Researcher: The target is an endonuclease, or possibly one domain of it, and the binder is a 66-residue minibinder.

Target sequence: MKGSYLLLIELKENKKIKVGKLSKLFFKKGFYIYIGSAMNNLEKRISRHLRKNKKFHWHIDYFLQNAEILEVYLKENTIKEECKIANIFEEKLEKIHGFGCSDCKCTSHLFYGKKVDILDLISKIDMTKAYYTF

Starting binder: MKKKYVLLVVEKNENGGAFIILFYANPDEIVIKVIADIDEPISDEEFDRLYKEALKKALKKYRELQ

Predicted starting complex, target first:
């Protein structure tokens, strides 16, 4: 499948996290939403985010070592919609500036906010919630 | 458009561990199930057993979706 995805993530405590070549960044305890896309294999990309043992390649890899994925949302498409979706979250959520944006023109793919606000914004996006289990 | 599918992702880690995850879609539902996420060495026999068990689960889901 090709498409876009969202990860609802929880950070259980305030943390300073080294993100790639960036300095250590301070992250508040709470809820985050991450936007990504995979134009080759969406399922393989999501599998990589869920996997514990991996080489760190993206900013999200460093963040996920300290946080937990709560929910996964999927949309099959043939075009990159990451920045379009990011603009929806930016209207109401605090952006983590420069996070995950090396290959696009938008300013962030990671946002922070209240869980209720994040879920409300997701409900306005045409995506399917996946049932995630171990 | 709702699609039915089954996909099994199988990886052997450099440490000799394993990561096995099952995706399947049934109308109105997408399921992501982590079958194995082992970050320690396992034997080739143990890996083959896990893979065969995961494949049986995937085939069962494929037949149920028919």

Where do they meet?

Modeller: At a target helix and the neighbouring C-terminal strand. Every structure and binding outcome here is computed, and none is backed by experiment. The binder's third strand pairs with the backbone of target Tyr131 and Thr133, while its first two strands face the helix around target Glu43 and Ser47. Each mutant is compared with the parent sequence, the best design so far.

Researcher: Binder Asp28 sits in a loop, with no steady target contact. Does D28E hurt or help binding?

Modeller: Neither, in the prediction. Glu28 keeps the charge and, though longer, finds no steady partner either. The parent sequence stays.

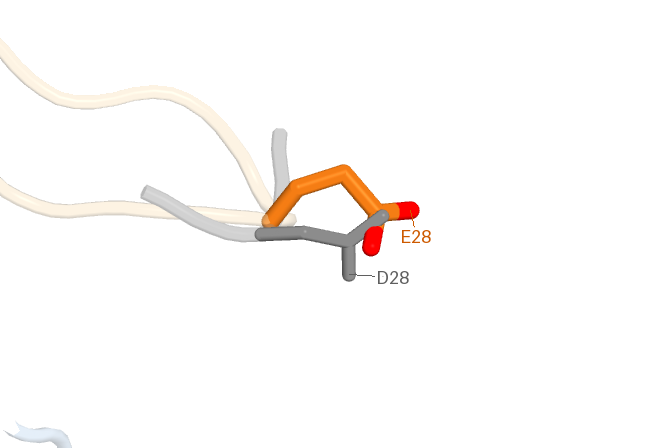
D28E, with the old side chain gray and the new one orange; target residues, otherwise blue, are too distant to be drawn. In every panel, a dashed line is a polar contact in that particular model; the text follows the consensus of the predictions, so the two can differ.

Researcher: Binder Phe19, on the second strand, rests against target Ser47, Leu50 and Arg51. Is the F19L mutant a stronger binder?

Modeller: No, it is predicted to bind about as well, and is not kept. Leu19 still touches target Ser47 and Arg51 but lets go of Leu50. Gains elsewhere, including a salt bridge from binder Glu14 to target Lys55, may compensate.

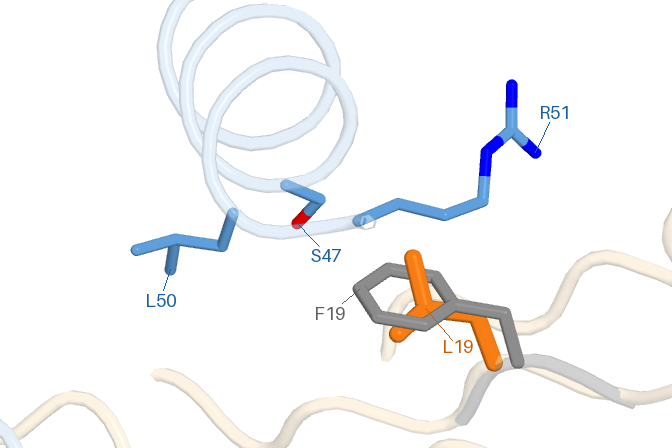
F19L beside target Ser47, Leu50 and Arg51.

Researcher: Binder Asp37, on the third strand, only grazes target Leu50 and Lys52. Is D37N enhancing, neutral or detrimental for affinity?

Modeller: Neutral, as modelled, so Asp37 stays. Asn37 grazes the same residues, suggesting the charge matters little in this arrangement. Binder Asp39 loses its hold on target Asn53 at no evident cost.

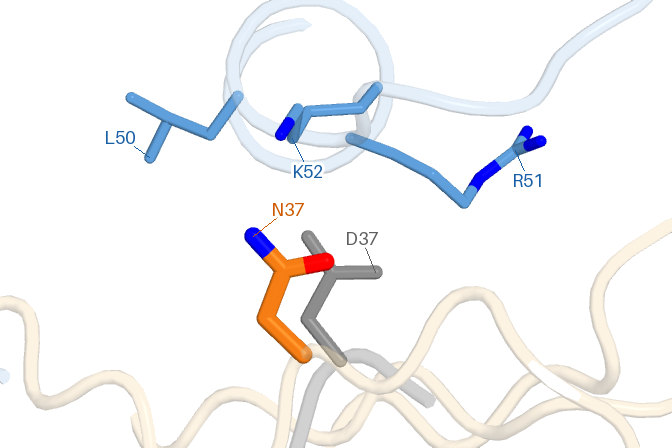
D37N near target Leu50, Arg51 and Lys52.

Researcher: F19W/I30K/I32R changes binder Phe19 and two isoleucines of the pairing strand. Ile30 lies against target Leu74, Thr128 and Ala130, and Ile32 against target Val72, Ala130 and Tyr132. Does this improve binding?

Modeller: No, predicted binding is worse, and the mutant is dropped. It cannot be placed reliably on the target. Putting charges into a largely nonpolar patch is a plausible cause, though the bulkier tryptophan could also contribute.

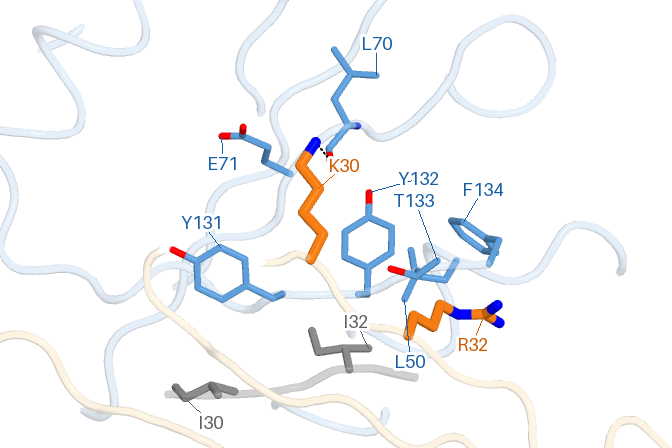
I32R and I30K, with target residues including Leu50, Tyr131 and Tyr132.

Researcher: Binder Glu11, on the first strand, forms a salt bridge with target Arg51, Asp37 has only glancing contacts, and loop residue Asp39 hydrogen-bonds to target Asn53. True or false: with E11L/D37E/D39E, the binder no longer binds as well as the parent sequence.

Modeller: True, it is expected to bind less well and is set aside. No dependable pose emerges. Leucine cannot form the salt bridge, which may matter, but its effect cannot be separated from lengthening the two acids.

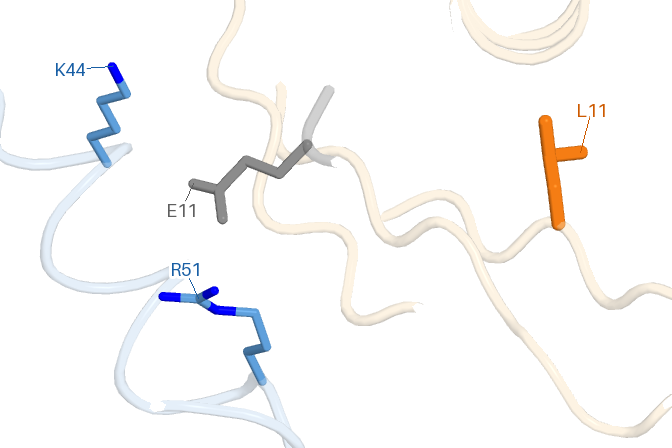
E11L laid onto the parent's pose, with target Lys44 and Arg51.

Researcher: L7F/I21V/V31L makes a swap in each of the three binder strands. Leu7 touches target Glu43, Ile21 touches target Ser47, and Val31 skims target Tyr131. Does it hurt or help?

Modeller: It helps predicted binding and becomes the parent sequence. Phe7 and Val21 keep the same partners, while the longer Leu31 settles against Tyr131. Binder Asn13 gains a hydrogen bond to target Arg51, and binder Glu14 a salt bridge to target Lys55. The sheet may fit better overall, but no single swap can take the credit.

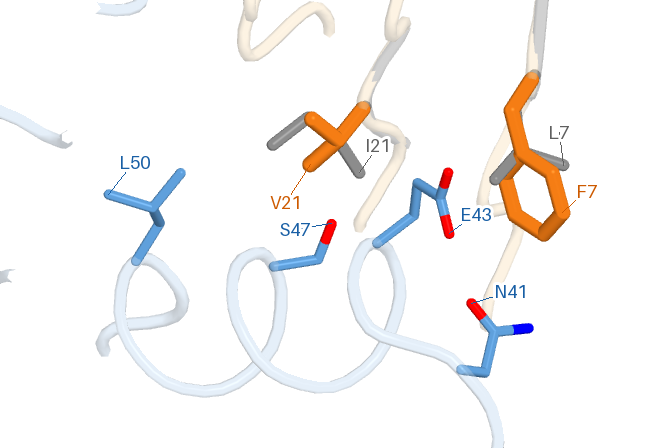
L7F and I21V facing target Asn41, Glu43, Ser47 and Leu50.

Researcher: Binder Asp37 now hydrogen-bonds to the backbone of target Lys52. Is D37N a stronger binder in this setting?

Modeller: No, computed binding is about the same, and Asp37 stays. Asn37 has no lasting contact, so that hydrogen bond seems dispensable.

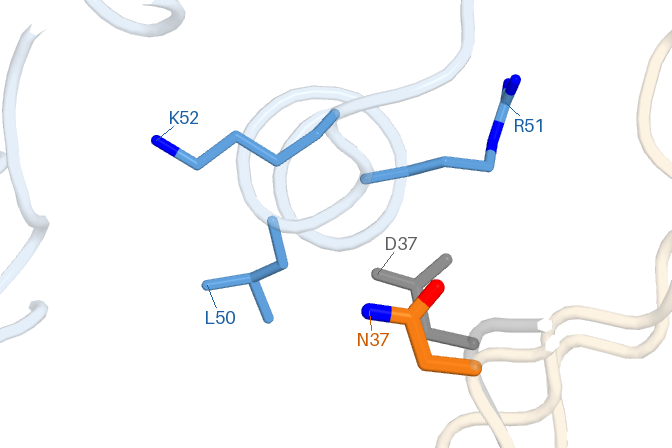
D37N alongside target Leu50, Arg51 and Lys52.

Researcher: Binder Phe23, on the second strand, leans on target Glu43 and Ile46. How would you classify the effect of F23R on affinity?

Modeller: Enhancing, by prediction, and it is carried forward. Arg23 forms a salt bridge with Glu43 and lies against target Met1. The binder also shifts: its Glu11 now bonds to target Asn41 and Lys44, and its Asn13 to Lys44, while its Tyr5 and Phe7 leave Glu43. A positive charge probably suits that acid better than an aromatic ring does.

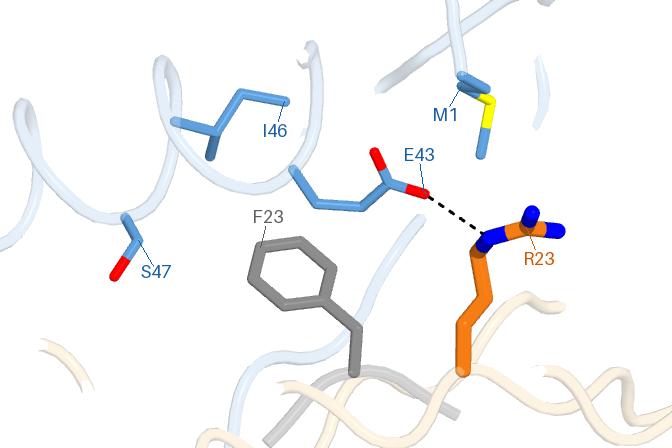
F23R among target Met1, Glu43, Ile46 and Ser47.

Researcher: Binder Glu29, in the loop before the pairing strand, rests on target Tyr131. Does E29G improve binding?

Modeller: Yes, in the prediction, and it joins the parent sequence. Gly29 only brushes target Thr128, Lys129 and Tyr131, so contacts do not explain the gain. Glycine may let the loop turn with less strain.

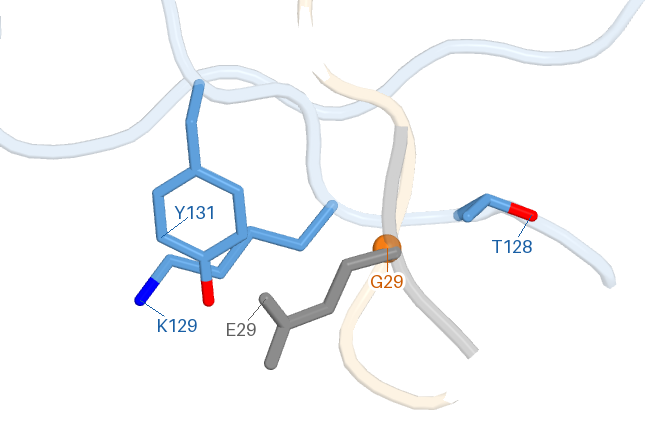
E29G near target Thr128, Lys129 and Tyr131.

Researcher: Binder Lys12, on the first strand, has no steady partner, Arg23 pairs with target Glu43, and Leu31 touches target Tyr131. True or false: K12L/R23F/L31V binds less well than the parent sequence.

Modeller: True, predicted binding is far weaker, and the mutant is discarded. Leu12 remains out of contact, Val31 scarcely reaches Tyr131, and Phe23 returns to target Glu43 and Ile46 without a salt bridge. The pose shifts, and binder Glu11 and Asn13 lose target Lys44. Since this mirrors F23R, losing the arginine is the likeliest cause.

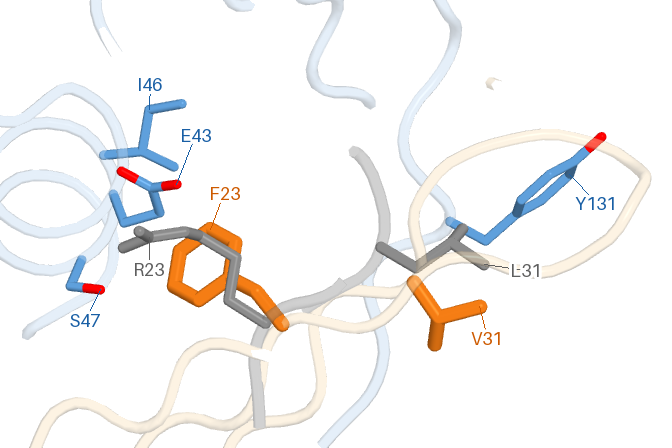
R23F and L31V, with the parent laid onto the mutant's pose, beside target Glu43, Ile46, Ser47 and Tyr131.

Researcher: Binder Ile32 makes backbone hydrogen bonds with target Tyr131 and Thr133, and its side chain meets Tyr132. Does I32S hurt or help?

Modeller: It hurts predicted binding badly, leaving no trustworthy pose, so Ile32 stays. Serine is small, polar and less inclined to form a strand, which probably undermines both packing and pairing.

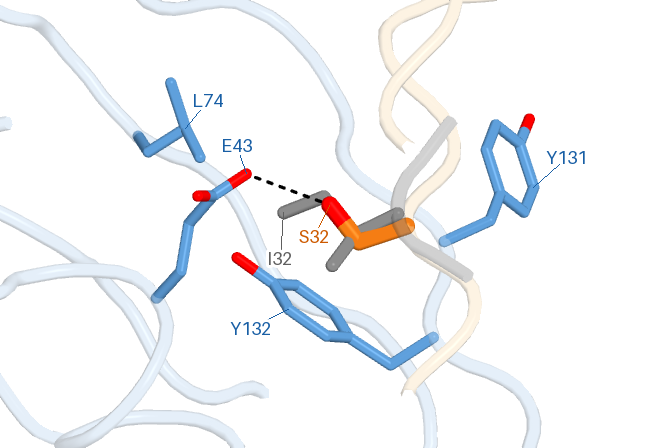
I32S with target Glu43, Leu74, Tyr131 and Tyr132.

Researcher: I32Y replaces that same isoleucine with a ring. Is this mutant a stronger binder?

Modeller: No, it is modelled as weaker and is not kept. Tyr32 retains the backbone bonds and touches target Glu43, Leu74, Ala130 and Tyr132, while binder Phe19 loses target Asn41. Touching more does not ensure a better fit: the ring may be too bulky here.

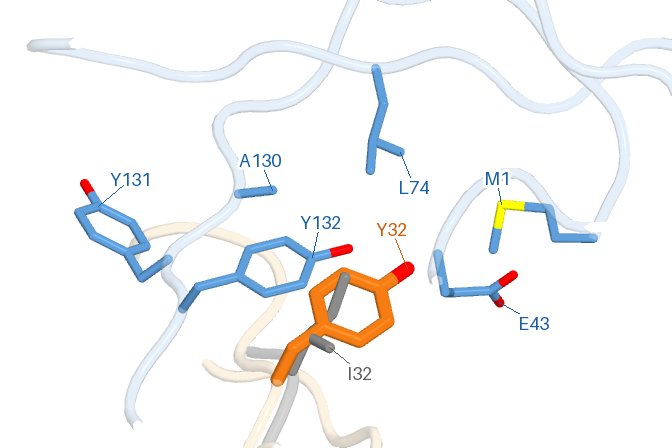
I32Y among target Met1, Glu43, Leu74, Ala130, Tyr131 and Tyr132.

Researcher: Binder Leu31 lies against target Tyr131. Is L31V alone enhancing, neutral or detrimental?

Modeller: Enhancing for predicted affinity, so the original valine returns to the parent sequence. Val31 only skims target Tyr131 and Thr133, while binder Asp28 comes to rest on Tyr131. Valine's preference for strands may outweigh the lost contact. This also suggests that L31V is not what harms K12L/R23F/L31V.

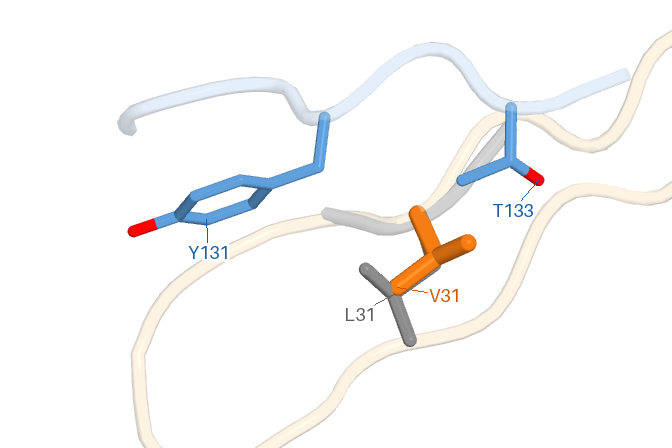
L31V beside target Tyr131 and Thr133.

Researcher: Binder Glu11 bonds to target Asn41 and Lys44. Binder Phe19 now spans target Asn41, Glu43, Lys44 and Ser47, and Lys33, on the binder's third strand, grazes target Thr133 and Phe134. Does E11N/F19I/K33E improve binding?

Modeller: No, it makes computed binding worse and is dropped. Asn11 loses the salt bridge and hardly reaches Asn41, Ile19 touches only Lys44, and Glu33 remains peripheral. A looser hold on the helix probably explains it, though the swaps are not separated.

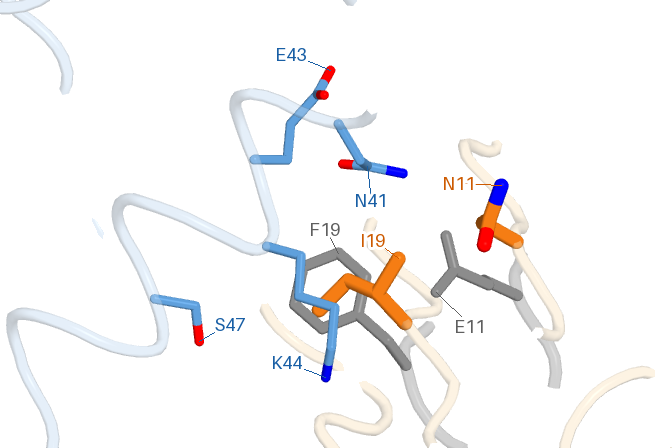
F19I and E11N facing target Asn41, Glu43, Lys44 and Ser47.

Researcher: Binder Asp28 now touches target Tyr131. True or false: with D28E, binding falls below that of the parent sequence.

Modeller: False, it is predicted to bind about as well. Glu28 rests on the same ring, so the extra length apparently adds nothing. Asp28 stays.

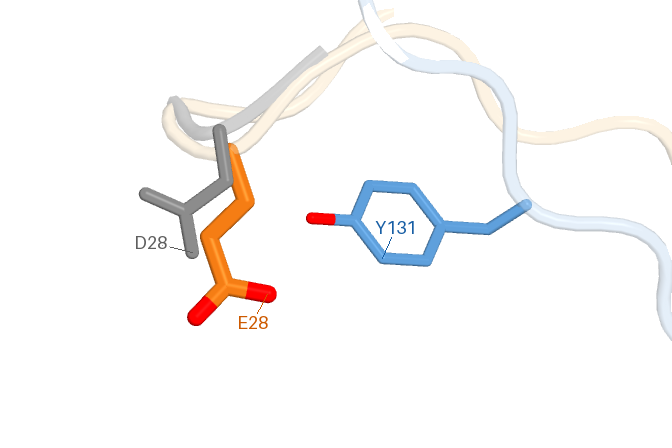
D28E next to target Tyr131.

Researcher: F19S changes only binder Phe19, the ring covering target Asn41, Glu43, Lys44 and Ser47. Does it hurt or help?

Modeller: It hurts, according to the prediction, and Phe19 stays. Ser19 reaches only Lys44, and binder Asp37 loses its hydrogen bond to target Ser47. The ring's broad surface seems to be what this stretch of helix needs.

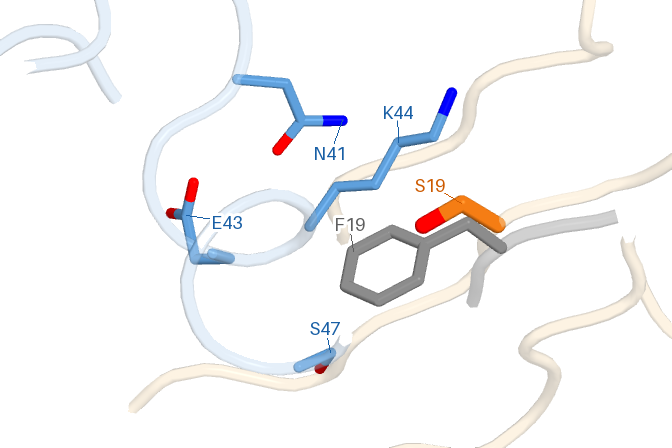
F19S opposite target Asn41, Glu43, Lys44 and Ser47.

Researcher: Leu59, in the binder's helix, makes no steady target contact. Is L59A a stronger binder?

Modeller: No, expected binding is about equal, and the parent sequence stands. Ala59 is also away from the interface, which probably explains the tolerance.

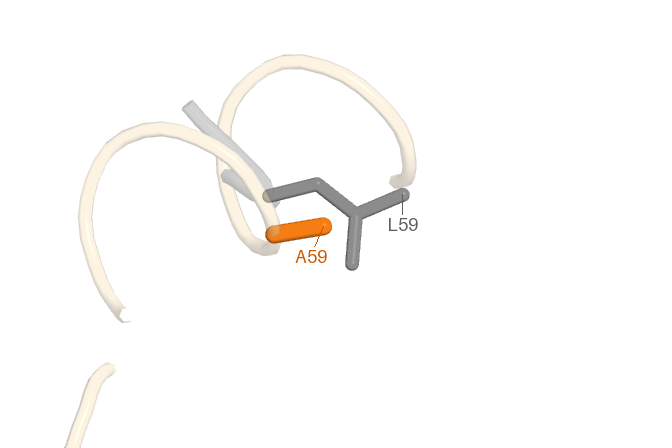
L59A, with no target residue near enough to be drawn.

Researcher: E11W/F19D/D39E alters binder Glu11 and Phe19, both in contact with target Asn41 and Lys44, plus binder Asp39, now paired with target Arg51. How would you classify its effect?

Modeller: Strongly detrimental to predicted affinity, so it is rejected. Trp11 merely brushes target Asn40 and Asn41, Asp19 forms a salt bridge with Lys44, and Glu39 keeps the one with Arg51. The new charge pair apparently cannot replace the ring's packing and Glu11's bonds.

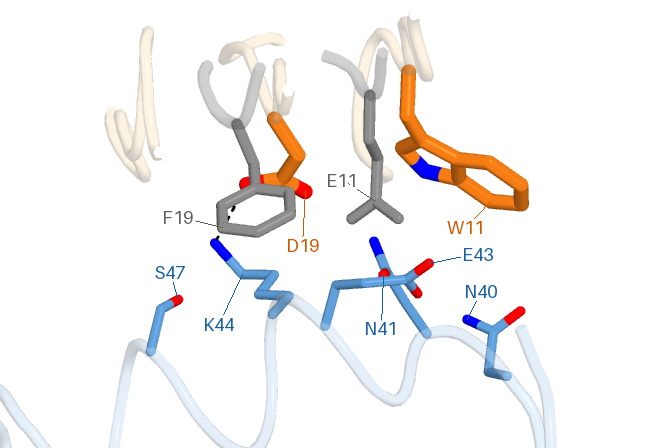
F19D and E11W with target Asn40, Asn41, Glu43, Lys44 and Ser47.

Researcher: In the binder, Phe19 covers the target helix, Val31 skims the target strand, and Leu59 has no target partner. Does F19L/V31Y/L59D improve binding?

Modeller: No, modelled binding is far worse, and the parent sequence stays. Leu19 touches only target Lys44, and Tyr31 lies on target Tyr131. Lys44 trades binder Glu11 and Asn13 for Asp37 and Asp39. F19L is neutral in the starting pose, so leucine may fall short only in the shifted one. Asp59 could also unsettle the binder's fold, and no swap is isolated here.

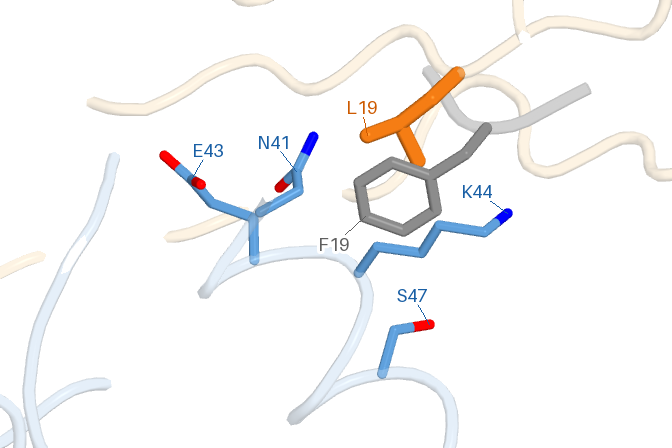
F19L against target Asn41, Glu43, Lys44 and Ser47.

Researcher: Which design comes out best overall?

Modeller: The one carrying L7F/I21V/F23R/E29G. It is predicted to bind far better than the start, with a confidently modelled interface.

Final binder: MKKKYVFLVVEKNENGGAFIVLRYANPDGIVIKVIADIDEPISDEEFDRLYKEALKKALKKYRELQ

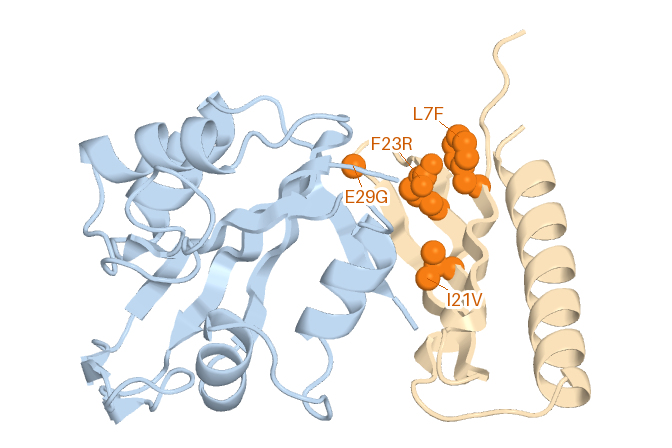
The final complex, with the target pale blue, the binder pale orange and side chains that differ from the start as orange spheres.

Researcher: What does this target want from a binder?

Modeller: The predictions favor an edge strand whose backbone pairs with target Lys129, Tyr131 and Thr133, with branched nonpolar side chains at binder positions 30, 32 and 34. Isoleucine at 32 does better than tyrosine and far better than serine. Valine at 31 and glycine at 29 are favored despite touching little.

On the helix side, they favor a broad ring at binder position 19, surrounded by complementary polar groups: binder Arg23 for target Glu43, binder Glu11 and Asn13 for target Lys44, and binder Asp37 and Asp39 for target Arg51. Of these polar residues, only Arg23 has its benefit shown by a single swap.

They argue against giving up that arginine or putting a small polar residue at 19 or 32. Less certainly, since the swaps come in groups, they also disfavor replacing Glu11 or placing positive charges at 30 and 32.